The target is a UPF0223 family protein from Bacillota, and the chain shown may be only one domain of it. The binder is an antibody Fv, with a heavy chain (HC) and a light chain (LC). Nothing here has been tested at the bench: structures and outcomes alike are computed, not measured. Residues are numbered sequentially along each chain as shown.

Target sequence: MYDYPLDPSWSIDEITTVIALYNAVEKAYEGGIARHEFMNAYRAFTAIVDSQAMQKQLDRAFEKASSYSIYKVFKEAQKGVEWIQL

Starting binder, the first parent: VH: DVQLQESGPGLVKPSQSLSLTCTVTGYSITSGNFWNWIRQFPGNELEWMGYILNEEIIQYNPSLKSRISITRDTSKNQFFLQLNPVTTEDTATYYCARNGIEKKNIDYWGQGTLVTVSA VL: DIKMTQSPSLMSASPGEKVTMTCSASSSISNVYWYQQKPRSSPKPWIYLTSNLASGVPARFSGSGSGTSYSLTISSMEAEDAATYYCQQTSSSTPTFGAGTKLEIK

Where does this antibody sit? It covers the target's N-terminal loop, around Leu6, Pro8 and Ser11, and the helix that follows, with Ile12, Asp13, Ile15, Thr16 and Ile19. The surface is largely greasy, with one acidic residue, Asp13. HC supplies most of the nonpolar contact, while LC CDR3 supplies hydrogen bonds to Asp13 and its neighborhood. Each variant below starts from the current parent, which changes only when a variant is predicted to beat it.

## Variant 1: HC Q59E and I101F, LC T90R and S93H

In the parent, HC Gln59 (CDR-H2) hydrogen-bonds to the backbone of target Pro8, and HC Ile101 (CDR-H3) lies against Thr16 and Ile19. In CDR-L3, Thr90 contacts Ile12 and hydrogen-bonds to Asp13, while Ser93 only grazes Ser9 and Ser11. Do these four mutations together make a weaker predicted binder?

Prediction: Yes, far weaker, so the parent stays. The model finds no reliable placement for the new side chains. Three of the four replace residues with real contacts, which may be the trouble, but the set cannot say which mutation matters.

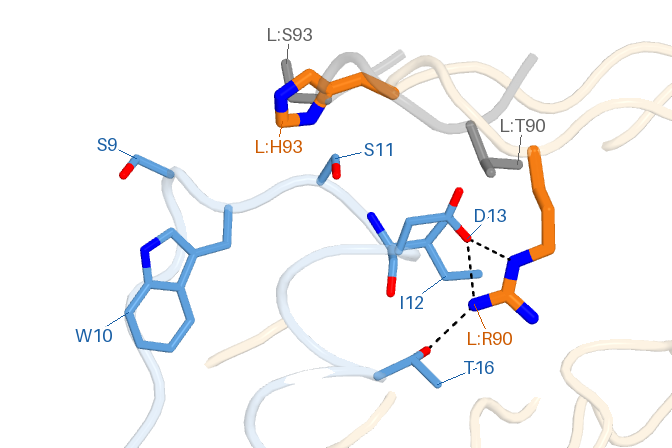
LC T90R and S93H near target Ser9, Trp10, Ser11, Ile12, Asp13 and Thr16, with old side chains gray, new ones orange and target residues blue. Throughout, dashed lines are the polar contacts of just the one model drawn; some don't hold up in repeat predictions, and the text doesn't count them.

## Variant 2: LC S93Y

Now one mutation alone. LC Ser93, in CDR-L3, has only light contact with target Ser9 and Ser11. Does S93Y sacrifice predicted binding strength?

Prediction: Yes, a great deal of it, and the parent is kept. No dependable pose emerges, so there are no new contacts to read. Tyrosine is much bulkier than serine, and crowding is a plausible reason.

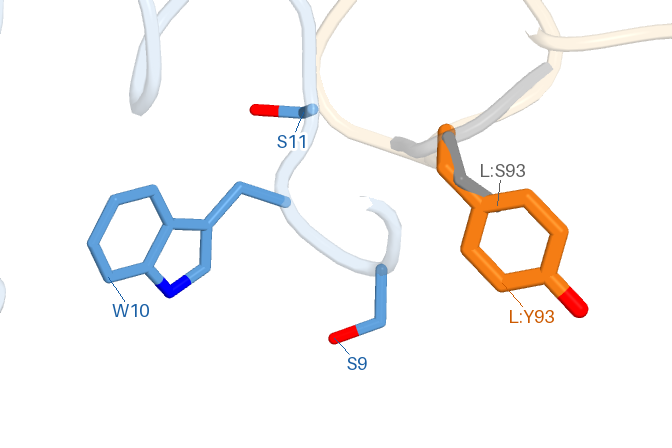
LC S93Y laid onto the earlier design's pose, near target Ser9, Trp10 and Ser11.

## Variant 3: LC S92Y

Next door in CDR-L3, LC Ser92 brushes target Ser11 and Ile12. Can you tell whether S92Y improves or worsens predicted binding?

Prediction: It worsens it, by a wide margin, and the parent is unchanged. Again the modelled complex is too uncertain to interpret. The same inference applies: a large ring probably has little room where a small serine sat.

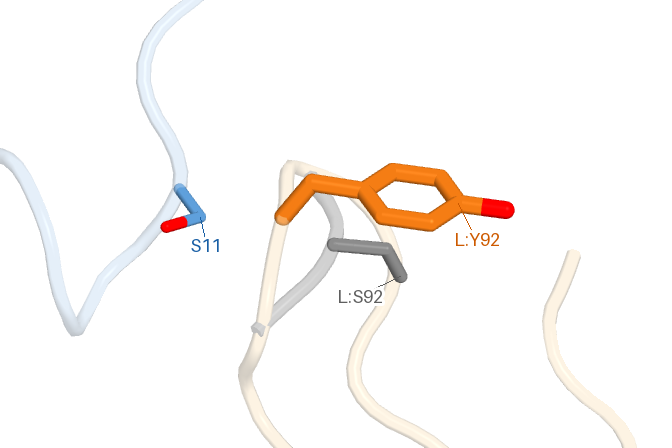
LC S92Y laid onto the earlier design's pose, near target Ser11.

## Variant 4: HC I57V and I101S

HC Ile57 (CDR-H2) sits against target Leu6 and Pro8, and HC Ile101 (CDR-H3) against Thr16 and Ile19. Both mutations shrink the side chain. Any predicted binding benefit?

Prediction: None; the pair is a liability, and the parent stands. Val57 keeps Leu6 but loses Pro8, and Ser101 holds nothing steadily. Nearby, HC Phe34 and Lys104 lose their contact with Thr16, and Lys104 its hydrogen bond to Thr17. Less nonpolar surface against a greasy patch is the likely reason, though the two mutations are not separated.

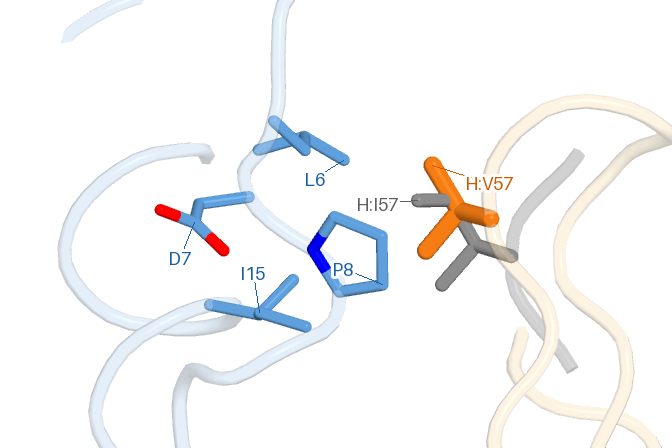
HC I57V near target Leu6, Asp7, Pro8 and Ile15.

## Variant 5: HC F34Y and E56Y

HC Phe34, in CDR-H1, presses on target Ile12, Ile15 and Thr16. HC Glu56, in CDR-H2, just reaches Pro8. Do F34Y and E56Y give a weaker predicted binder?

Prediction: Yes, much weaker, so neither mutation is carried forward. The new interface cannot be read with confidence. F34Y puts a polar hydroxyl on a ring that faces mostly nonpolar residues, which may cost something, but E56Y could equally be responsible.

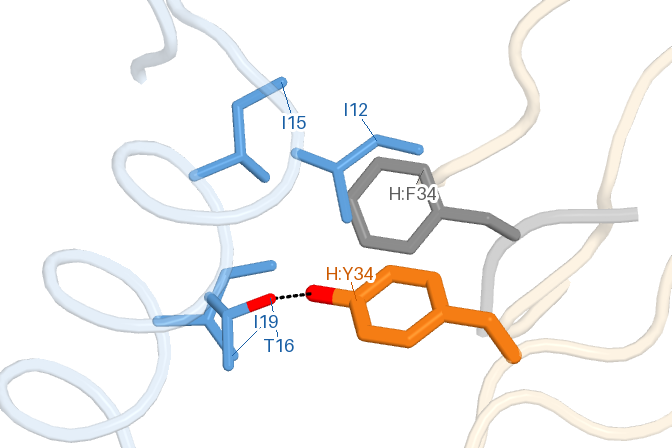
HC F34Y near target Ile12, Ile15, Thr16 and Ile19.

## Variant 6: HC T30V, S31R and F34H, LC S91G

HC Thr30 and Ser31, in CDR-H1, touch target Met1 only lightly. HC Phe34 presses on Ile12, Ile15 and Thr16. LC Ser91, in CDR-L3, hydrogen-bonds through its backbone to Ser11 and Asp13, and makes a further hydrogen bond to Asp13. Do the four mutations sacrifice predicted strength?

Prediction: Yes, heavily; the parent remains. The model offers no trustworthy pose. Histidine is more polar than phenylalanine, and glycine has no side chain to bond with, so either could hurt. The bundle does not tell us which does.

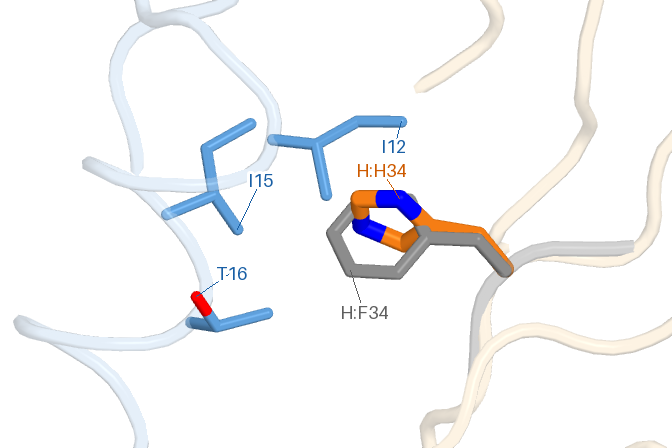
HC F34H laid onto the earlier design's pose, near target Ile12, Ile15 and Thr16.

## Variant 7: HC K104L, LC T90Y

HC Lys104, in CDR-H3, hydrogen-bonds to the backbone of target Asp13 and to Thr17, and rests on Thr16. LC Thr90, in CDR-L3, contacts Ile12 and hydrogen-bonds to Asp13 through backbone and side chain. Do K104L and T90Y improve or worsen predicted binding?

Prediction: They worsen it, and the parent holds. The new contacts are too uncertain to describe. Leucine cannot make lysine's side-chain hydrogen bonds, a likely part of the loss, but T90Y changes at the same time.

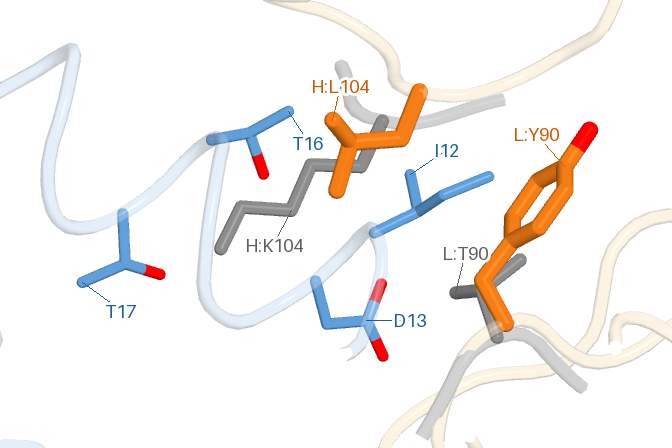
LC T90Y and HC K104L near target Ile12, Asp13, Thr16 and Thr17.

## Variant 8: HC I101P

HC Ile101 returns, this time alone, still sitting against target Thr16 and Ile19 from CDR-H3. Any predicted benefit from I101P?

Prediction: None; it is a serious liability, and the parent keeps its isoleucine. No firm pose comes out. Proline is nonpolar too, so greasiness alone is not enough here. Its rigid ring may disturb the loop's shape, though that is only an inference.

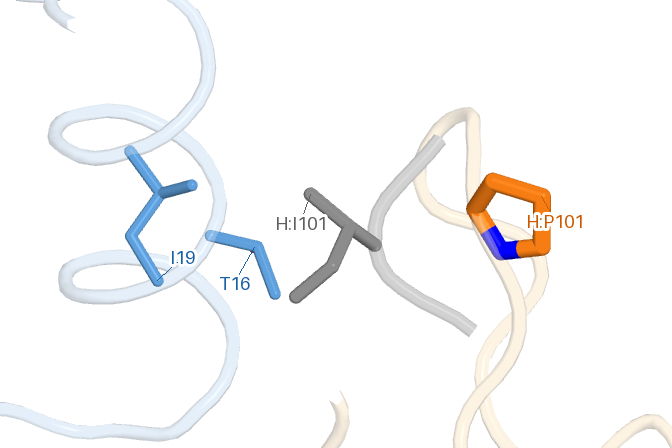
HC I101P laid onto the earlier design's pose, near target Thr16 and Ile19.

## Variant 9: LC T90R

We met T90R among four mutations; here it stands alone. LC Thr90 contacts target Ile12 and hydrogen-bonds to Asp13. Arginine is positive and Asp13 negative. Is the result a weaker predicted binder?

Prediction: Yes, far weaker, and threonine stays in the parent. No settled pose shows an arginine contact with Asp13. Opposite charge evidently does not rescue the change, perhaps because arginine is too large for threonine's place.

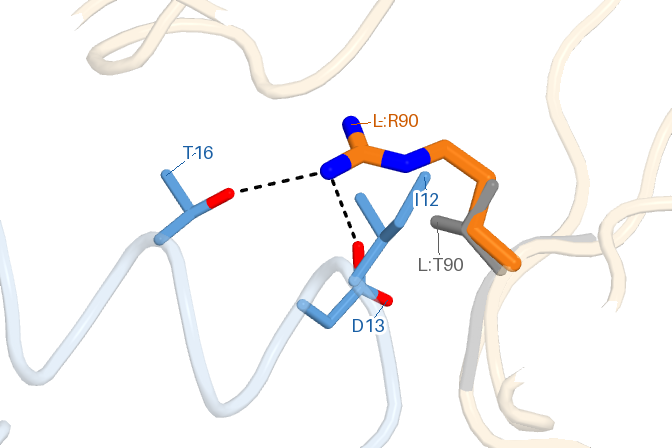
LC T90R near target Ile12, Asp13 and Thr16.

## Variant 10: LC Y33F and S93D

LC Tyr33, in CDR-L1, lightly touches target Asp13. LC Ser93, in CDR-L3, lightly touches Ser9 and Ser11. Do Y33F and S93D sacrifice predicted binding strength?

Prediction: Yes, strength is lost, and the parent is retained. The modelled contacts are not reliable enough to read. S93D brings negative charge to a site that already has an acidic residue, which may be unhelpful, but Y33F is not ruled out as the cause.

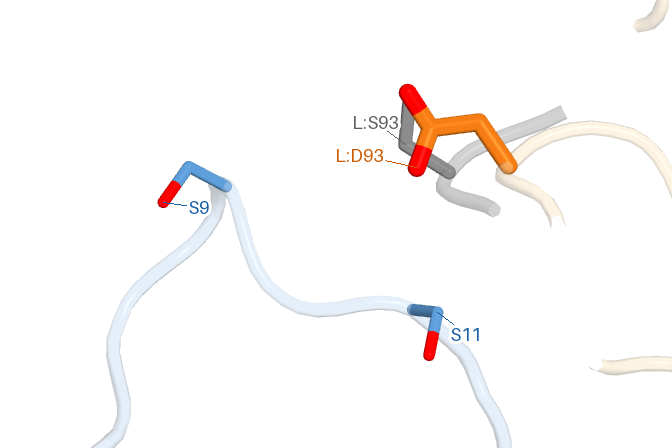
LC S93D near target Ser9 and Ser11.

## Variant 11: HC N99L

HC Asn99, in CDR-H3, makes only slight contact with target Ile12. The mutation trades a polar side chain for a nonpolar one of similar size. Does N99L improve or worsen predicted binding?

Prediction: It improves it, by a large margin, and N99L enters the parent. Leu99 now sits firmly against Ile12, while HC Lys104 loses its hydrogen bond to Thr17. With only one mutation, the gain belongs to N99L, and the likely reason is simple: a nonpolar side chain suits a nonpolar neighbor.

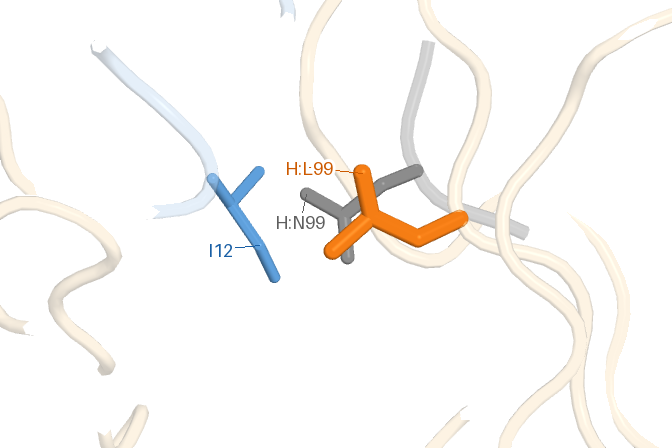
HC N99L near target Ile12.

## Variant 12: HC I57F, LC S91N

From the new parent, HC Ile57 still covers target Leu6 and Pro8, and LC Ser91 hydrogen-bonds to Asp13 through its backbone and side chain. Any predicted benefit from I57F with S91N?

Prediction: No, it is a liability, and the parent is unchanged. Yet Phe57 reaches more of the target: Leu6, Asp7, Pro8 and Ile15. HC Leu53 gains Met1, and Lys104 regains Thr17. Against that, Asn91 merely grazes Ser11 and Asp13, and HC Phe34 trades Ile12 for Ile19. The lost hydrogen bonds to Asp13 may outweigh the added contact, though the pair is not separated.

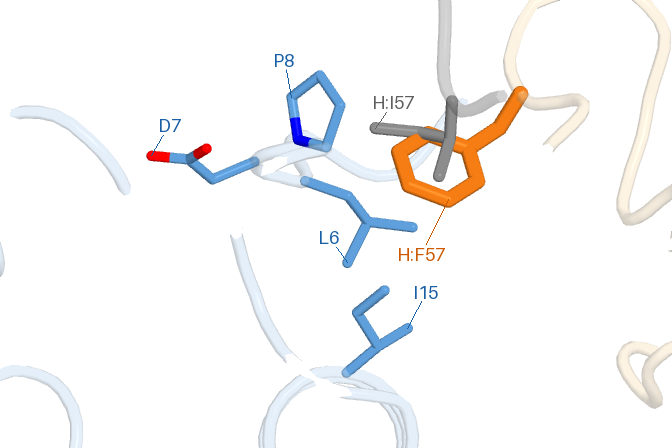
HC I57F near target Leu6, Asp7, Pro8 and Ile15.

## Variant 13: HC I101Y

HC Ile101, against target Thr16 and Ile19, is mutated alone again. Does a large aromatic residue here make a weaker predicted binder?

Prediction: Yes, weaker, so isoleucine stays. Tyr101 keeps Ile19 but exchanges Thr16 for Met1. The larger side chain may not fit where isoleucine did, at least in these surroundings.

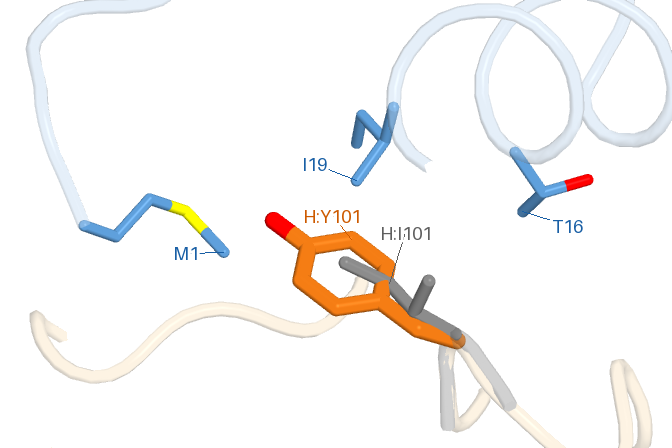
HC I101Y near target Met1, Thr16 and Ile19.

## Variant 14: HC G32E

HC Gly32, in CDR-H1, has no side chain and barely meets target Met1. Does G32E sacrifice predicted strength?

Prediction: Yes, it does, and glycine is kept. The contacts suggest the opposite: Glu32 touches Met1 and Tyr4 and hydrogen-bonds to Tyr4. They do not explain the loss, a useful warning that more contacts need not mean a better prediction.

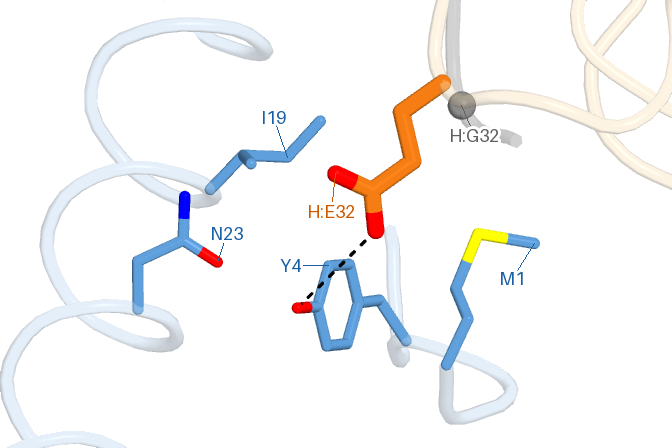
HC G32E near target Met1, Tyr4, Ile19 and Asn23.

## Variant 15: HC L53F, LC Y33R

HC Leu53, in CDR-H2, lightly touches target Leu6 and Ile15; LC Tyr33, in CDR-L1, lightly touches Asp13. Do L53F and Y33R improve or worsen predicted binding?

Prediction: They improve it, and both join the parent. Phe53 now lies against Met1, Leu6 and Ile19. Arg33 only skims Ile12 and Asp13, but LC Ser30 and Asn31 gain hydrogen bonds to Asp13. There are costs: HC Phe34 and Ile101 lose Thr16, and Leu99 loses Ile12. Phenylalanine's larger nonpolar surface is a likely contributor, but the credit remains shared.

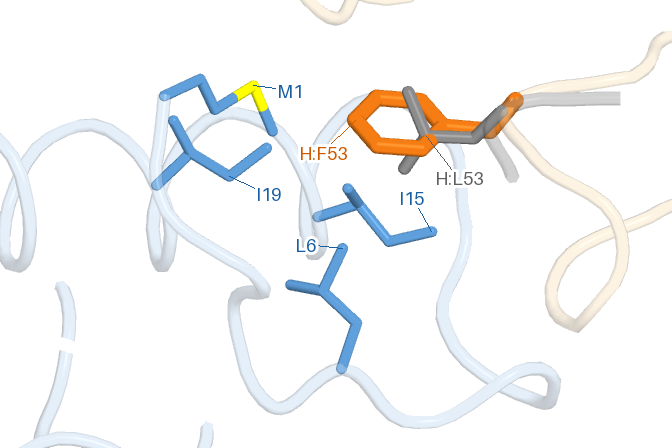
HC L53F near target Met1, Leu6, Ile15 and Ile19.

## Variant 16: HC F53T and I101L

HC Phe53 now covers target Met1, Leu6 and Ile19, and HC Ile101 holds Ile19. Any predicted benefit from F53T and I101L?

Prediction: None; the pair is a heavy liability, and the parent stays. The pose is not dependable. Threonine is smaller and more polar than phenylalanine, so lost nonpolar contact is a fair guess, but I101L may contribute.

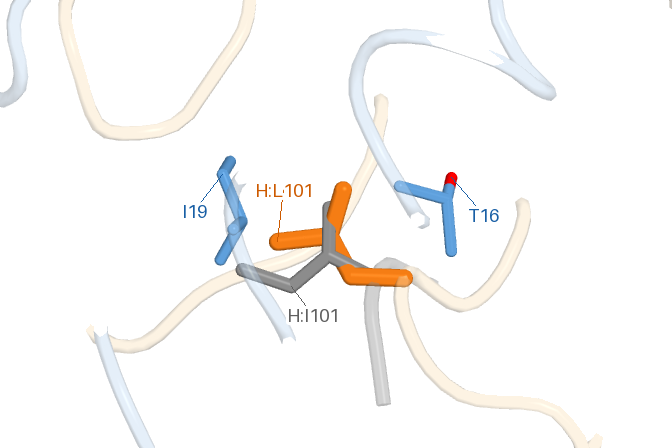
HC I101L near target Thr16 and Ile19.

## Variant 17: HC F34L, I58R, I101Y and K104G

HC Phe34 rests on target Ile12 and Ile15, and HC Ile101 on Ile19. HC Ile58 (CDR-H2) and Lys104 (CDR-H3) have no steady contact in this parent. I101Y lost on its own earlier. Is this set a weaker predicted binder?

Prediction: Not weaker; stronger, in fact, and all four mutations are carried forward. Tyr101 now meets Thr16, Ile19, Ala20 and Asn23, with a hydrogen bond to Asn23. Leu34 keeps only Ile15, Arg58 grazes Pro8, and Gly104 touches nothing steadily. HC Phe53 gains Tyr4, Gln59 gains packing on Pro8, and Leu99 recovers Ile12. LC Ser30 and Ser91 lose hydrogen bonds. Tyrosine's size and polar hydroxyl suit its new contacts, but the gain belongs to the set.

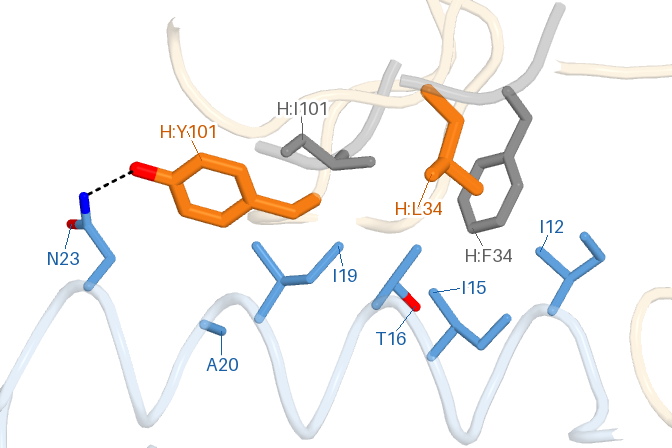
HC I101Y and F34L near target Ile12, Ile15, Thr16, Ile19, Ala20 and Asn23.

## The overall best

The last variant is the overall best, predicted to be far better than the starting binder. It carries HC N99L, L53F, F34L, I58R, I101Y and K104G, and LC Y33R.

Final binder: VH: DVQLQESGPGLVKPSQSLSLTCTVTGYSITSGNLWNWIRQFPGNELEWMGYIFNEEIRQYNPSLKSRISITRDTSKNQFFLQLNPVTTEDTATYYCARLGYEKGNIDYWGQGTLVTVSA VL: DIKMTQSPSLMSASPGEKVTMTCSASSSISNVRWYQQKPRSSPKPWIYLTSNLASGVPARFSGSGSGTSYSLTISSMEAEDAATYYCQQTSSSTPTFGAGTKLEIK

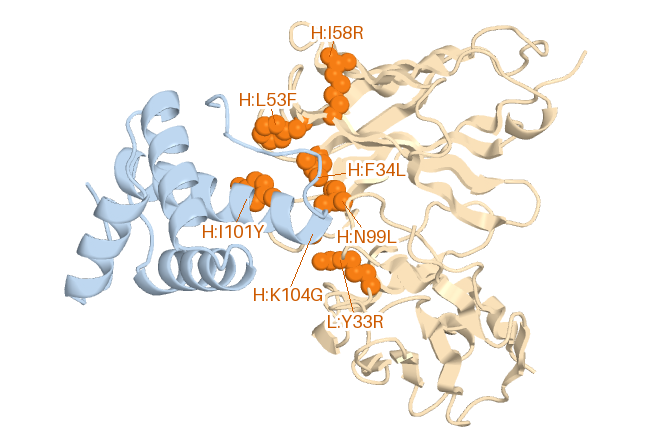
The whole final complex, with the target pale blue, the binder pale orange and the side chains that differ from the start as orange spheres.

## What does this target want from a binder?

First, nonpolar side chains over the greasy surface. The clearest case is HC 99, where leucine against Ile12 is favored on its own evidence. At HC 53 the predictions favor phenylalanine, though it arrived with a partner and its replacement by threonine was also paired. HC Ile57 is best left alone: valine and phenylalanine both appear in losing pairs. At HC 34, leucine belongs to the winning set, while tyrosine and histidine appear only in losing ones.

Second, care at HC 101. Proline fails alone, and so does tyrosine in an earlier parent, yet tyrosine succeeds in the final set, so its value seems to depend on its surroundings.

Third, small polar residues in LC CDR3. The predictions favor keeping Thr90, which contacts Ile12 and hydrogen-bonds to Asp13, and Ser92, whose backbone bonds to Ile12 in the final model. Arginine at 90 and tyrosine at 92 or 93 each fail alone. Ser91 also looks worth keeping, though its changes were never tested singly.

Asp13 does invite positive charge, but placement matters: arginine at LC 33 forms a salt bridge with it in the final model, while arginine at LC 90 fails. HC Gln59 is worth keeping for its hydrogen bond to Pro8's backbone. And HC G32E is best avoided, however attractive its contacts look.